# Reading a Nanobody Interface on a DUF2533 Family Protein

Our target is a DUF2533 family protein from Bacillaceae, and our binder is a nanobody. Every structure and every binding outcome I describe is computed, not measured, and any of them could be mistaken.

Target sequence: MSVHQAISGQIEKRLLKEKEFLALDLRREEAIEETLTQAKKDPGEISVQRINQITKEMNQIAAQYRFPQRKNVTKEMIQSYINRKS

Starting nanobody: EVQLVESGGGLVQTGDSLRLSCAASGSISRIHIMAWFRQAPGKQRELVARVGKYTPNYYADFAKVRFTISRDTAKQTVYLQMSSLRPEDTAVYYCAVAAGGLVYWGQGTQVTVSS

Modelled complex:
Amino acid sequence: MSVHQAISGQIEKRLLKEKEFLALDLRREEAIEETLTQAKKDPGEISVQRINQITKEMNQIAAQYRFPQRKNVTKEMIQSYINRKS
Amino acid sequence: EVQLVESGGGLVQTGDSLRLSCAASGSISRIHIMAWFRQAPGKQRELVARVGKYTPNYYADFAKVRFTISRDTAKQTVYLQMSSLRPEDTAVYYCAVAAGGLVYWGQGTQVTVSS
Repeated sequence: MSVHQAISGQIEKRLLKEKEFLALDLRREEAIEETLTQAKKDPGEISVQRINQITKEMNQIAAQYRFPQRKNVTKEMIQSYINRKS
Repeated sequence: EVQLVESGGGLVQTGDSLRLSCAASGSISRIHIMAWFRQAPGKQRELVARVGKYTPNYYADFAKVRFTISRDTAKQTVYLQMSSLRPEDTAVYYCAVAAGGLVYWGQGTQVTVSS
């Protein structure tokens, strides 16, 4: 593999990871919205586990490629959104 | 499909401010994320800032103090207010939108900061 081909491969890999990071960010926002919808129907059980599984995946990419880290979403944050929208 | 129209770039002097705009149009069912990236000559594209629907705004370290991202959801438009501009901010600035499982990119707007 030539030096030129190796540099092109690294550029493609970073661009792919950037797309993955943004796609995960989108999926995380969608998971929050779904959680809010379900909690409005059944407010007794709020789960942030799916949301934060995505948070973990994002932070793995962020550590490797120096993207901004994301904080976990808490049940308290979800309850706050519900209280403001209800 | 999604179309993005960026505006607000130009040639300015060190210390000046600029406001970039990016309007999203087309068949977007839900826009959850809007973001600005930039690419300087000879450098990799890098995140400047991103705004989500539910989560806090995020900024690259170089942008935290001098730049502000915001969105107008009714207009499906994202803004980047850039203050105290420096020559190292010279780059093509790209709008990005994440919706429906996909990421869309604008064509870019040039920002040039002279010393």

## The site

The nanobody sat mainly on the target's helices. There, greasy residues such as Leu22 and Leu26 lay among acidic ones: Glu18, Asp25, Glu29, Glu30 and Glu33. A nearby loop added Phe67, Pro68 and the positively charged Arg70.

On the binder, CDR1 and CDR2 faced the acidic stretch, while CDR3 and some framework residues covered Leu22, Leu26 and Glu18. Binder numbers simply count along the chain shown. In each round, substitutions were made on the best design so far, which I'll call the baseline.

## Round 1: I33K and A99L

We began with two substitutions. Ile33, in CDR1, packed against target Asp25, Leu26 and Glu29. Ala99, in CDR3, only grazed Leu26. I33K brought in a long, charged side chain, and A99L a larger greasy one.

Together, I33K and A99L appeared strongly detrimental to predicted binding, so the baseline stayed. The model gave no reliable placement for either new side chain. A plausible reason is that lysine gave up isoleucine's greasy contact with Leu26, though the pair can't be separated.

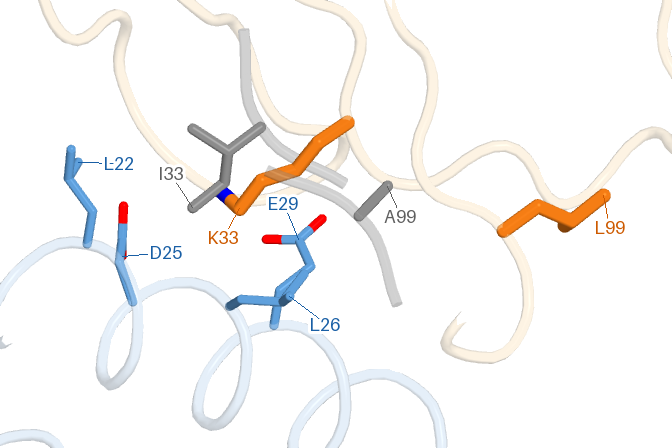
I33K and A99L in close-up, with the old side chains gray, the new ones orange, and target residues Leu22, Asp25, Leu26 and Glu29 blue. Here and below, any dashes link polar atoms that lie close in one sampled model; the text goes by what most predictions agree on, which may be fewer bonds.

## Round 2: G52H and V103W

Next came Gly52 in CDR2, which just brushed target Glu29, and Val103 in CDR3, which packed on Leu22. G52H added a ring where there had been no side chain, and V103W replaced a compact residue with a very large one.

Against the baseline, G52H plus V103W was predicted to leave a much poorer binder, and it was not carried forward. Neither new residue had a trustworthy pose. Both substitutions added bulk, so crowding is a reasonable guess, but we can't say at which position.

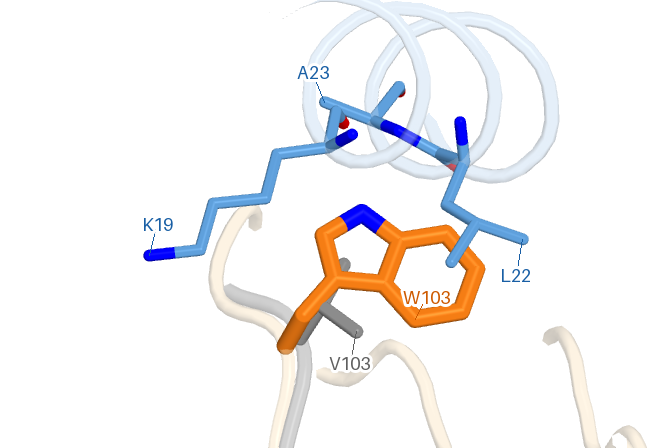
V103W laid onto the earlier design's pose, near target residues Lys19, Leu22 and Ala23.

## Round 3: R50Y and Y54N

Both substitutions here were in CDR2. Arg50 made salt bridges with target Asp25 and Glu29, although it also sat near the like-charged Arg28 and Arg70. Tyr54 packed across Glu29, Ile32, Glu33, Leu36 and Tyr81, hydrogen-bonded to Glu33, and used its backbone to bond Glu29 and Tyr81.

With R50Y and Y54N, predicted binding weakened, and the baseline held. Tyr50 packed on Leu22 and Asp25 and hydrogen-bonded to Asp25. Asn54 kept bonds to Glu29 and Glu33 but lost its contacts with Leu36 and Tyr81. The whole pose shifted too. Asparagine's small size probably contributed, since it could not cover what tyrosine had.

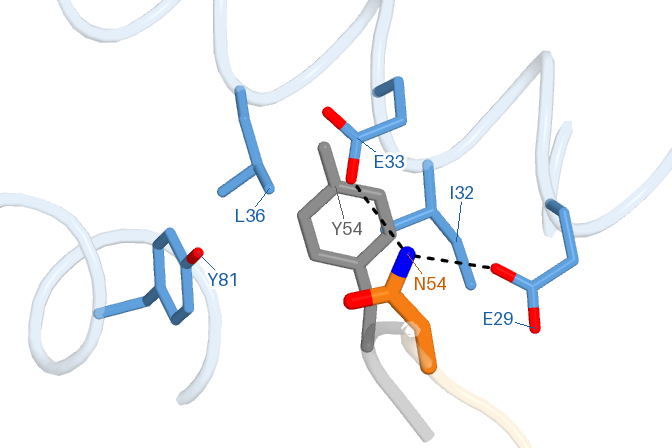
Y54N in close-up, with target residues Glu29, Ile32, Glu33, Leu36 and Tyr81.

## Round 4: I33V and R50K

This pair looked conservative: one greasy residue for a slightly smaller one at Ile33, and one positive charge for another at Arg50. The old contacts were those we have just met, Ile33 on Asp25, Leu26 and Glu29, and Arg50 bridging Asp25 and Glu29.

The model output for I33V with R50K was severely impaired predicted binding, and the baseline was kept. Val33 touched only Glu29. Lys50 retained the salt bridge with Asp25 but not the one with Glu29, and the pose moved. Valine's smaller side chain may have left Leu26 uncovered, but the two effects remain tangled.

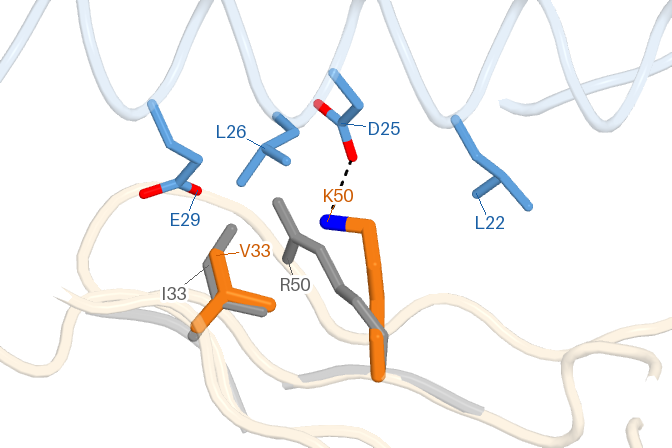
I33V and R50K, with the old binder laid onto the new pose, near target residues Leu22, Asp25, Leu26 and Glu29.

## Round 5: I33A

Now position 33 was tested by itself. I33A trimmed the isoleucine that packed on target Asp25, Leu26 and Glu29 to a single methyl group.

For the binder carrying I33A, predicted association with the target was heavily disfavored relative to the baseline, which stayed in place. Ala33 made only marginal contact with Asp25. Tyr54 also lost its backbone bond to Tyr81, while the backbone of Arg45 gained one to Arg14. The simplest inference is lost greasy contact: alanine was too small to reach Leu26.

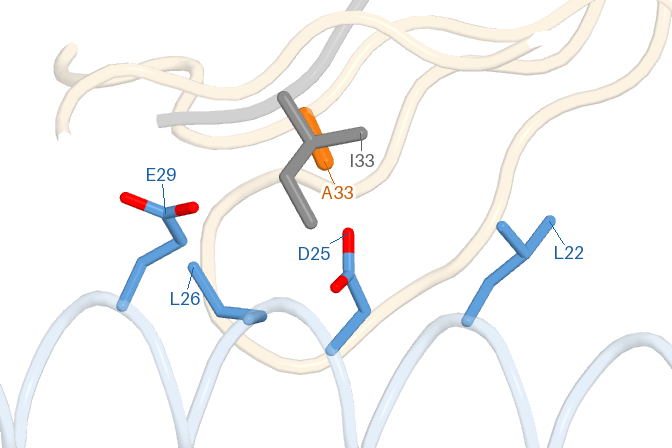
I33A in close-up, with target residues Leu22, Asp25, Leu26 and Glu29.

## Round 6: R50H

Arg50 came back, this time alone. R50H swapped the arginine that bridged target Asp25 and Glu29 for a shorter, aromatic, polar side chain.

Mutation: R50H; predicted binding call: about unchanged relative to the baseline. It was not adopted. His50 hydrogen-bonded to Asp25 and Arg70 and packed on Phe21 and Arg70. Nearby, Ile31 took up contacts with Glu29, Glu30 and Glu33 as His32 let go of Leu26, Glu29 and Glu33. Perhaps the new polar contacts made up for the lost salt bridges.

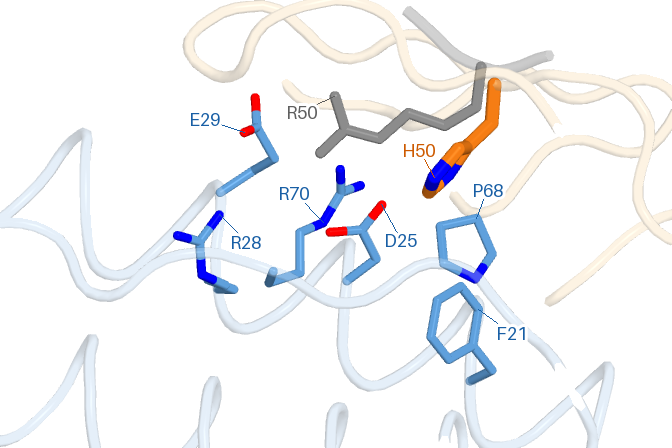
R50H in close-up, with target residues Phe21, Asp25, Arg28, Glu29, Pro68 and Arg70.

## Round 7: I33H

I33H put a polar ring where isoleucine had packed on target Asp25, Leu26 and Glu29. With two acidic neighbors, you might make a case for histidine here.

I33H appeared highly detrimental to predicted binding, and the baseline was unchanged. The model found no dependable position for His33. As with the earlier changes here, the likely loss was isoleucine's greasy packing, which a more polar side chain replaces poorly.

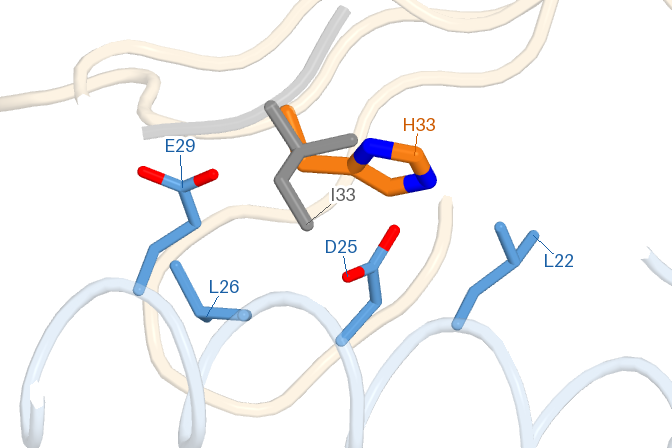
I33H in close-up, with target residues Leu22, Asp25, Leu26 and Glu29.

## Round 8: Y54R and G101S

Y54R replaced the tyrosine that spanned target Glu29, Ile32, Glu33, Leu36 and Tyr81 with a positive charge, close to two glutamates. G101S, in CDR3, altered a glycine that merely skimmed Leu26 and Glu30.

Against the baseline, Y54R with G101S was predicted to leave a far poorer binder, so nothing was carried forward. Neither residue was placed with confidence. Arginine could in principle pair with the glutamates, but it lacks tyrosine's aromatic ring for Ile32 and Leu36. That may be the cost, although G101S could share it.

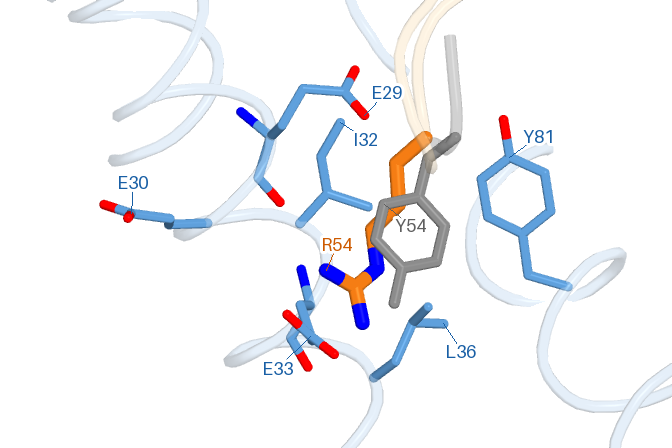
Y54R laid onto the earlier design's pose, near target residues Glu29, Glu30, Ile32, Glu33, Leu36 and Tyr81.

## Round 9: T55I and V103P

Thr55, in CDR2, packed on target Glu29 and hydrogen-bonded to it through both side chain and backbone. T55I removed the side chain's polar group. V103P changed the CDR3 valine resting on Leu22.

With T55I and V103P, predicted binding weakened greatly, and the baseline stood. No credible pose emerged at either site. Isoleucine cannot make threonine's side-chain hydrogen bond to Glu29, which may explain part of the drop; proline's rigidity may explain some as well.

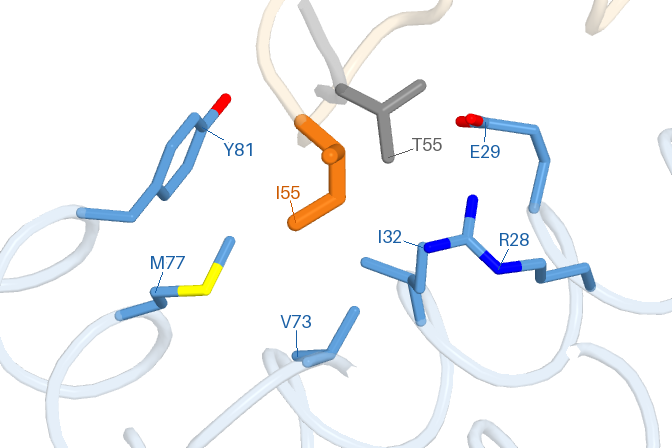
T55I in close-up, with target residues Arg28, Glu29, Ile32, Val73, Met77 and Tyr81.

## Round 10: Y58R and A99Q

Tyr58, at the far side of CDR2, packed on target Pro68 and Arg70. Y58R set a positive charge beside Arg70. A99Q lengthened the CDR3 alanine that grazed Leu26.

The model output for Y58R plus A99Q was essentially unaltered predicted binding, and the baseline was retained. Arg58 still packed on Arg70 despite the like charge, but lost Pro68. Gln99 touched Leu26 no more than alanine had. Ile31 again replaced His32 against the glutamates, which may have offset the charge clash.

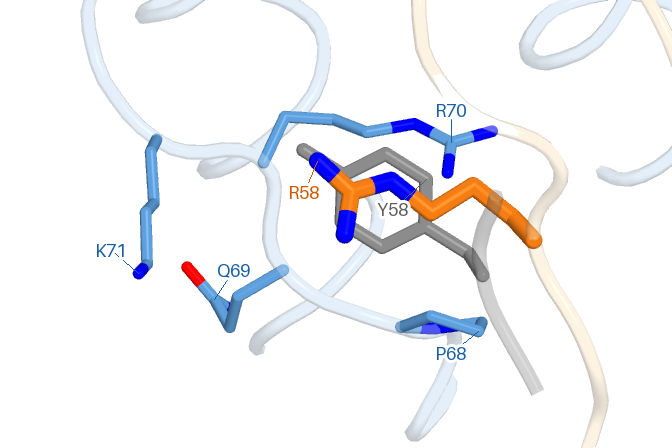
Y58R in close-up, with target residues Pro68, Gln69, Arg70 and Lys71.

## Round 11: R30L

Arg30, in CDR1, formed a salt bridge with target Glu33. R30L exchanged that charge for a greasy side chain.

For the binder carrying R30L, predicted association was favored over the baseline, and this design became the new baseline. Leu30 had no steady contact with the target. Ile31 now packed on Glu29, Glu30 and Glu33, while His32 withdrew to a faint touch on Leu26. The same exchange had accompanied two neutral rounds, so the contacts don't fully explain the gain. Arg30's salt bridge, at least, seems to have been dispensable.

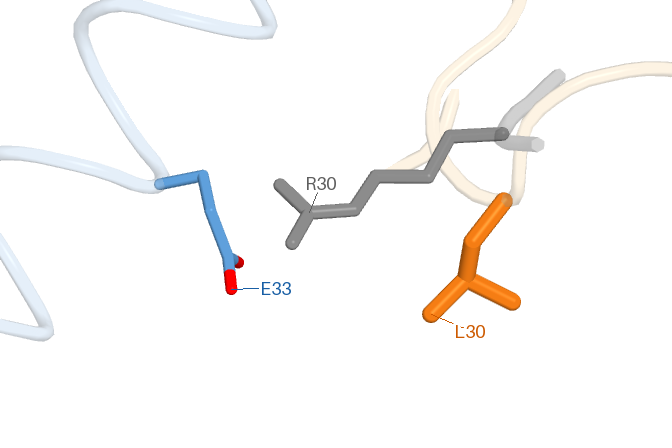
R30L in close-up, with target residue Glu33.

## Round 12: K53R

In the new baseline, CDR2's Lys53 held target Glu29 through a backbone hydrogen bond. K53R kept the positive charge but made the side chain bulkier.

Mutation: K53R; predicted binding call: much weakened relative to the baseline, which was kept. Arg53 preserved the backbone bond. However, Ile31 lost Glu29, Glu30 and Glu33, and His32 swung back onto Leu26, Glu29 and Glu30. Charge was unchanged, so arginine's larger size is the likelier culprit, perhaps by disturbing CDR1.

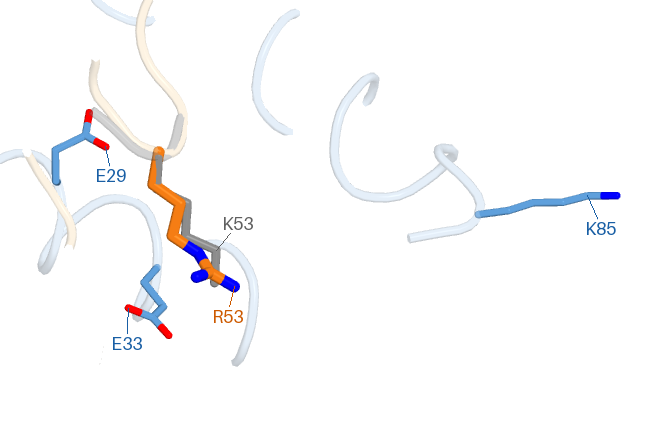
K53R in close-up, with target residues Glu29, Glu33 and Lys85.

## Round 13: H32L and G52T

His32 now barely met target Leu26, and Gly52 only brushed Glu29. H32L made the first residue greasy, and G52T gave the second a small polar side chain.

H32L and G52T together appeared severely detrimental to predicted binding, leaving the baseline as it was. Thr52 did gain packing and a hydrogen bond with Glu29, but Arg50 lost its salt bridge there and Thr55 its backbone bond. The added side chain at position 52 may have crowded its neighbors. Leu32 still hardly touched Leu26.

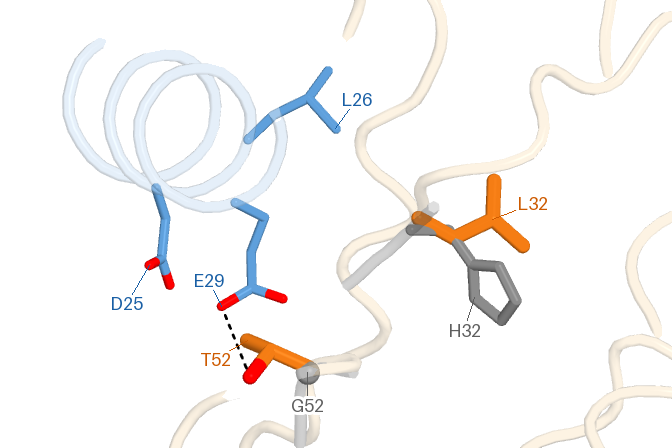
H32L and G52T in close-up, with target residues Asp25, Leu26 and Glu29.

## Round 14: I33H and G52Y

I33H returned on the newer baseline, where Ile33 still packed on target Asp25, Leu26 and Glu29. It was joined by G52Y, a large aromatic side chain at the glycine beside Glu29.

Against the baseline, I33H with G52Y was predicted to leave a far worse binder, and neither was kept. Both placements were unreliable. Loss of isoleucine's packing fits the earlier I33H result, and G52Y's bulk may have added to the harm.

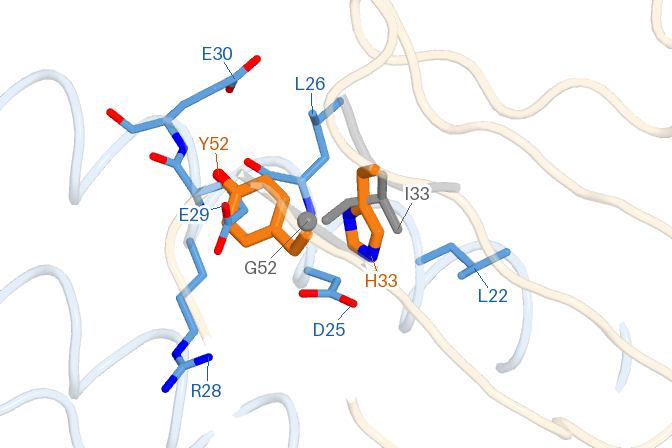
I33H and G52Y laid onto the earlier design's pose, near target residues Leu22, Asp25, Leu26, Arg28, Glu29 and Glu30.

## Round 15: H32N and Y58E

H32N shortened the side chain that faintly touched target Leu26. Y58E replaced the tyrosine packed on Pro68 and Arg70 with a negative charge.

With H32N and Y58E, predicted binding improved, and the pair was carried into a new baseline. Asn32 still scarcely touched Leu26. Glu58 packed on Arg70 and gave up Pro68. Opposite charges near Arg70 offer a sensible reason, but H32N was never tested apart from it.

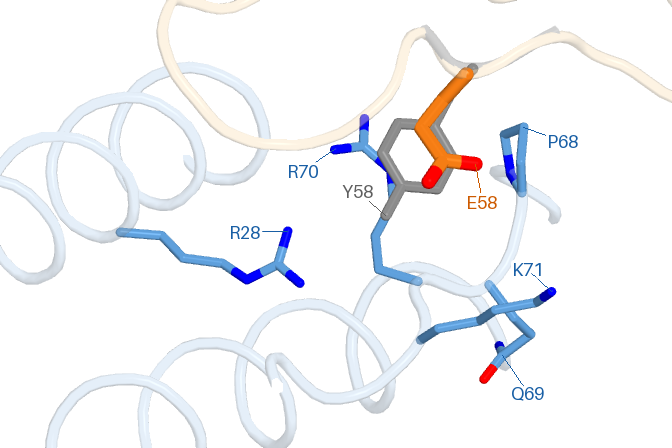
Y58E in close-up, with target residues Arg28, Pro68, Gln69, Arg70 and Lys71.

## Round 16: T55N

Thr55 still packed on target Glu29 and bonded to it through side chain and backbone. T55N offered another polar side chain, slightly larger.

The model output for T55N was badly impaired predicted binding, so the baseline remained. Asn55 actually hydrogen-bonded to Asp25, Arg28 and Glu29, and Lys53 gained a salt bridge with Glu33. But Arg45 lost its salt bridge with Glu18, and Arg50 its own with Glu29. Those lost charge pairs may have outweighed the gains.

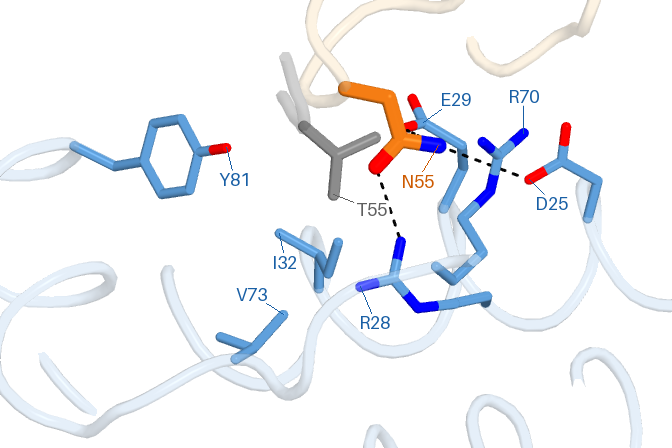
T55N in close-up, with target residues Asp25, Arg28, Glu29, Ile32, Arg70, Val73 and Tyr81.

## Where the design ended

The best design was the Round 15 binder, carrying R30L, H32N and Y58E. It was predicted to bind far better than the starting nanobody, with a confidently modelled interface.

Final nanobody: EVQLVESGGGLVQTGDSLRLSCAASGSISLINIMAWFRQAPGKQRELVARVGKYTPNEYADFAKVRFTISRDTAKQTVYLQMSSLRPEDTAVYYCAVAAGGLVYWGQGTQVTVSS

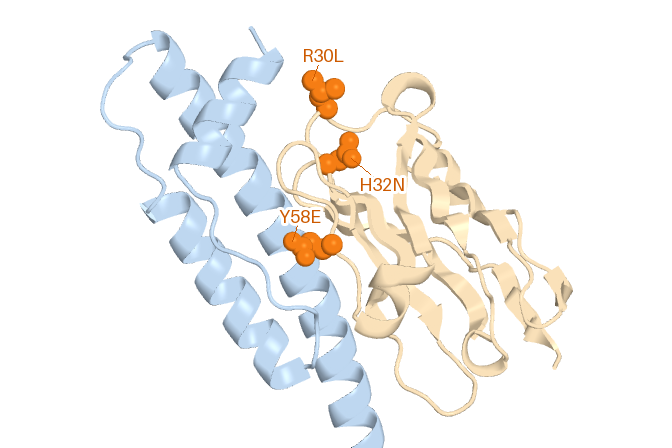
The whole final complex, with the target pale blue, the binder pale orange, and the side chains that differ from the start shown as orange spheres.

## What this target wants from a binder

The predictions favor isoleucine at position 33, packed by Leu26 between Asp25 and Glu29. Alanine and histidine each failed alone; lysine and valine failed in pairs. Position 54 favors a broad aromatic that can also hydrogen-bond, as tyrosine does across Ile32, Glu33, Leu36 and Tyr81, though its replacements were tested only in company.

At position 55, keep threonine against Glu29: even polar asparagine was predicted to cost a great deal. Keep lysine at 53, since arginine fared badly despite its equal charge. Position 50 is more forgiving. Arginine and histidine, both able to engage Asp25, came out about even.

Near Arg70, position 58 seems to welcome a negative charge, with the caveat that Y58E arrived alongside H32N. Position 30 need not carry a positive charge for Glu33; leucine was predicted to do better.

Finally, be wary of filling position 52 or reshaping Val103 over Leu22. Every such attempt was predicted to fare far worse, but always with a partner, so treat that as caution rather than proof. The broader lesson is that a new contact is not automatically a gain: check what its neighbors gave up.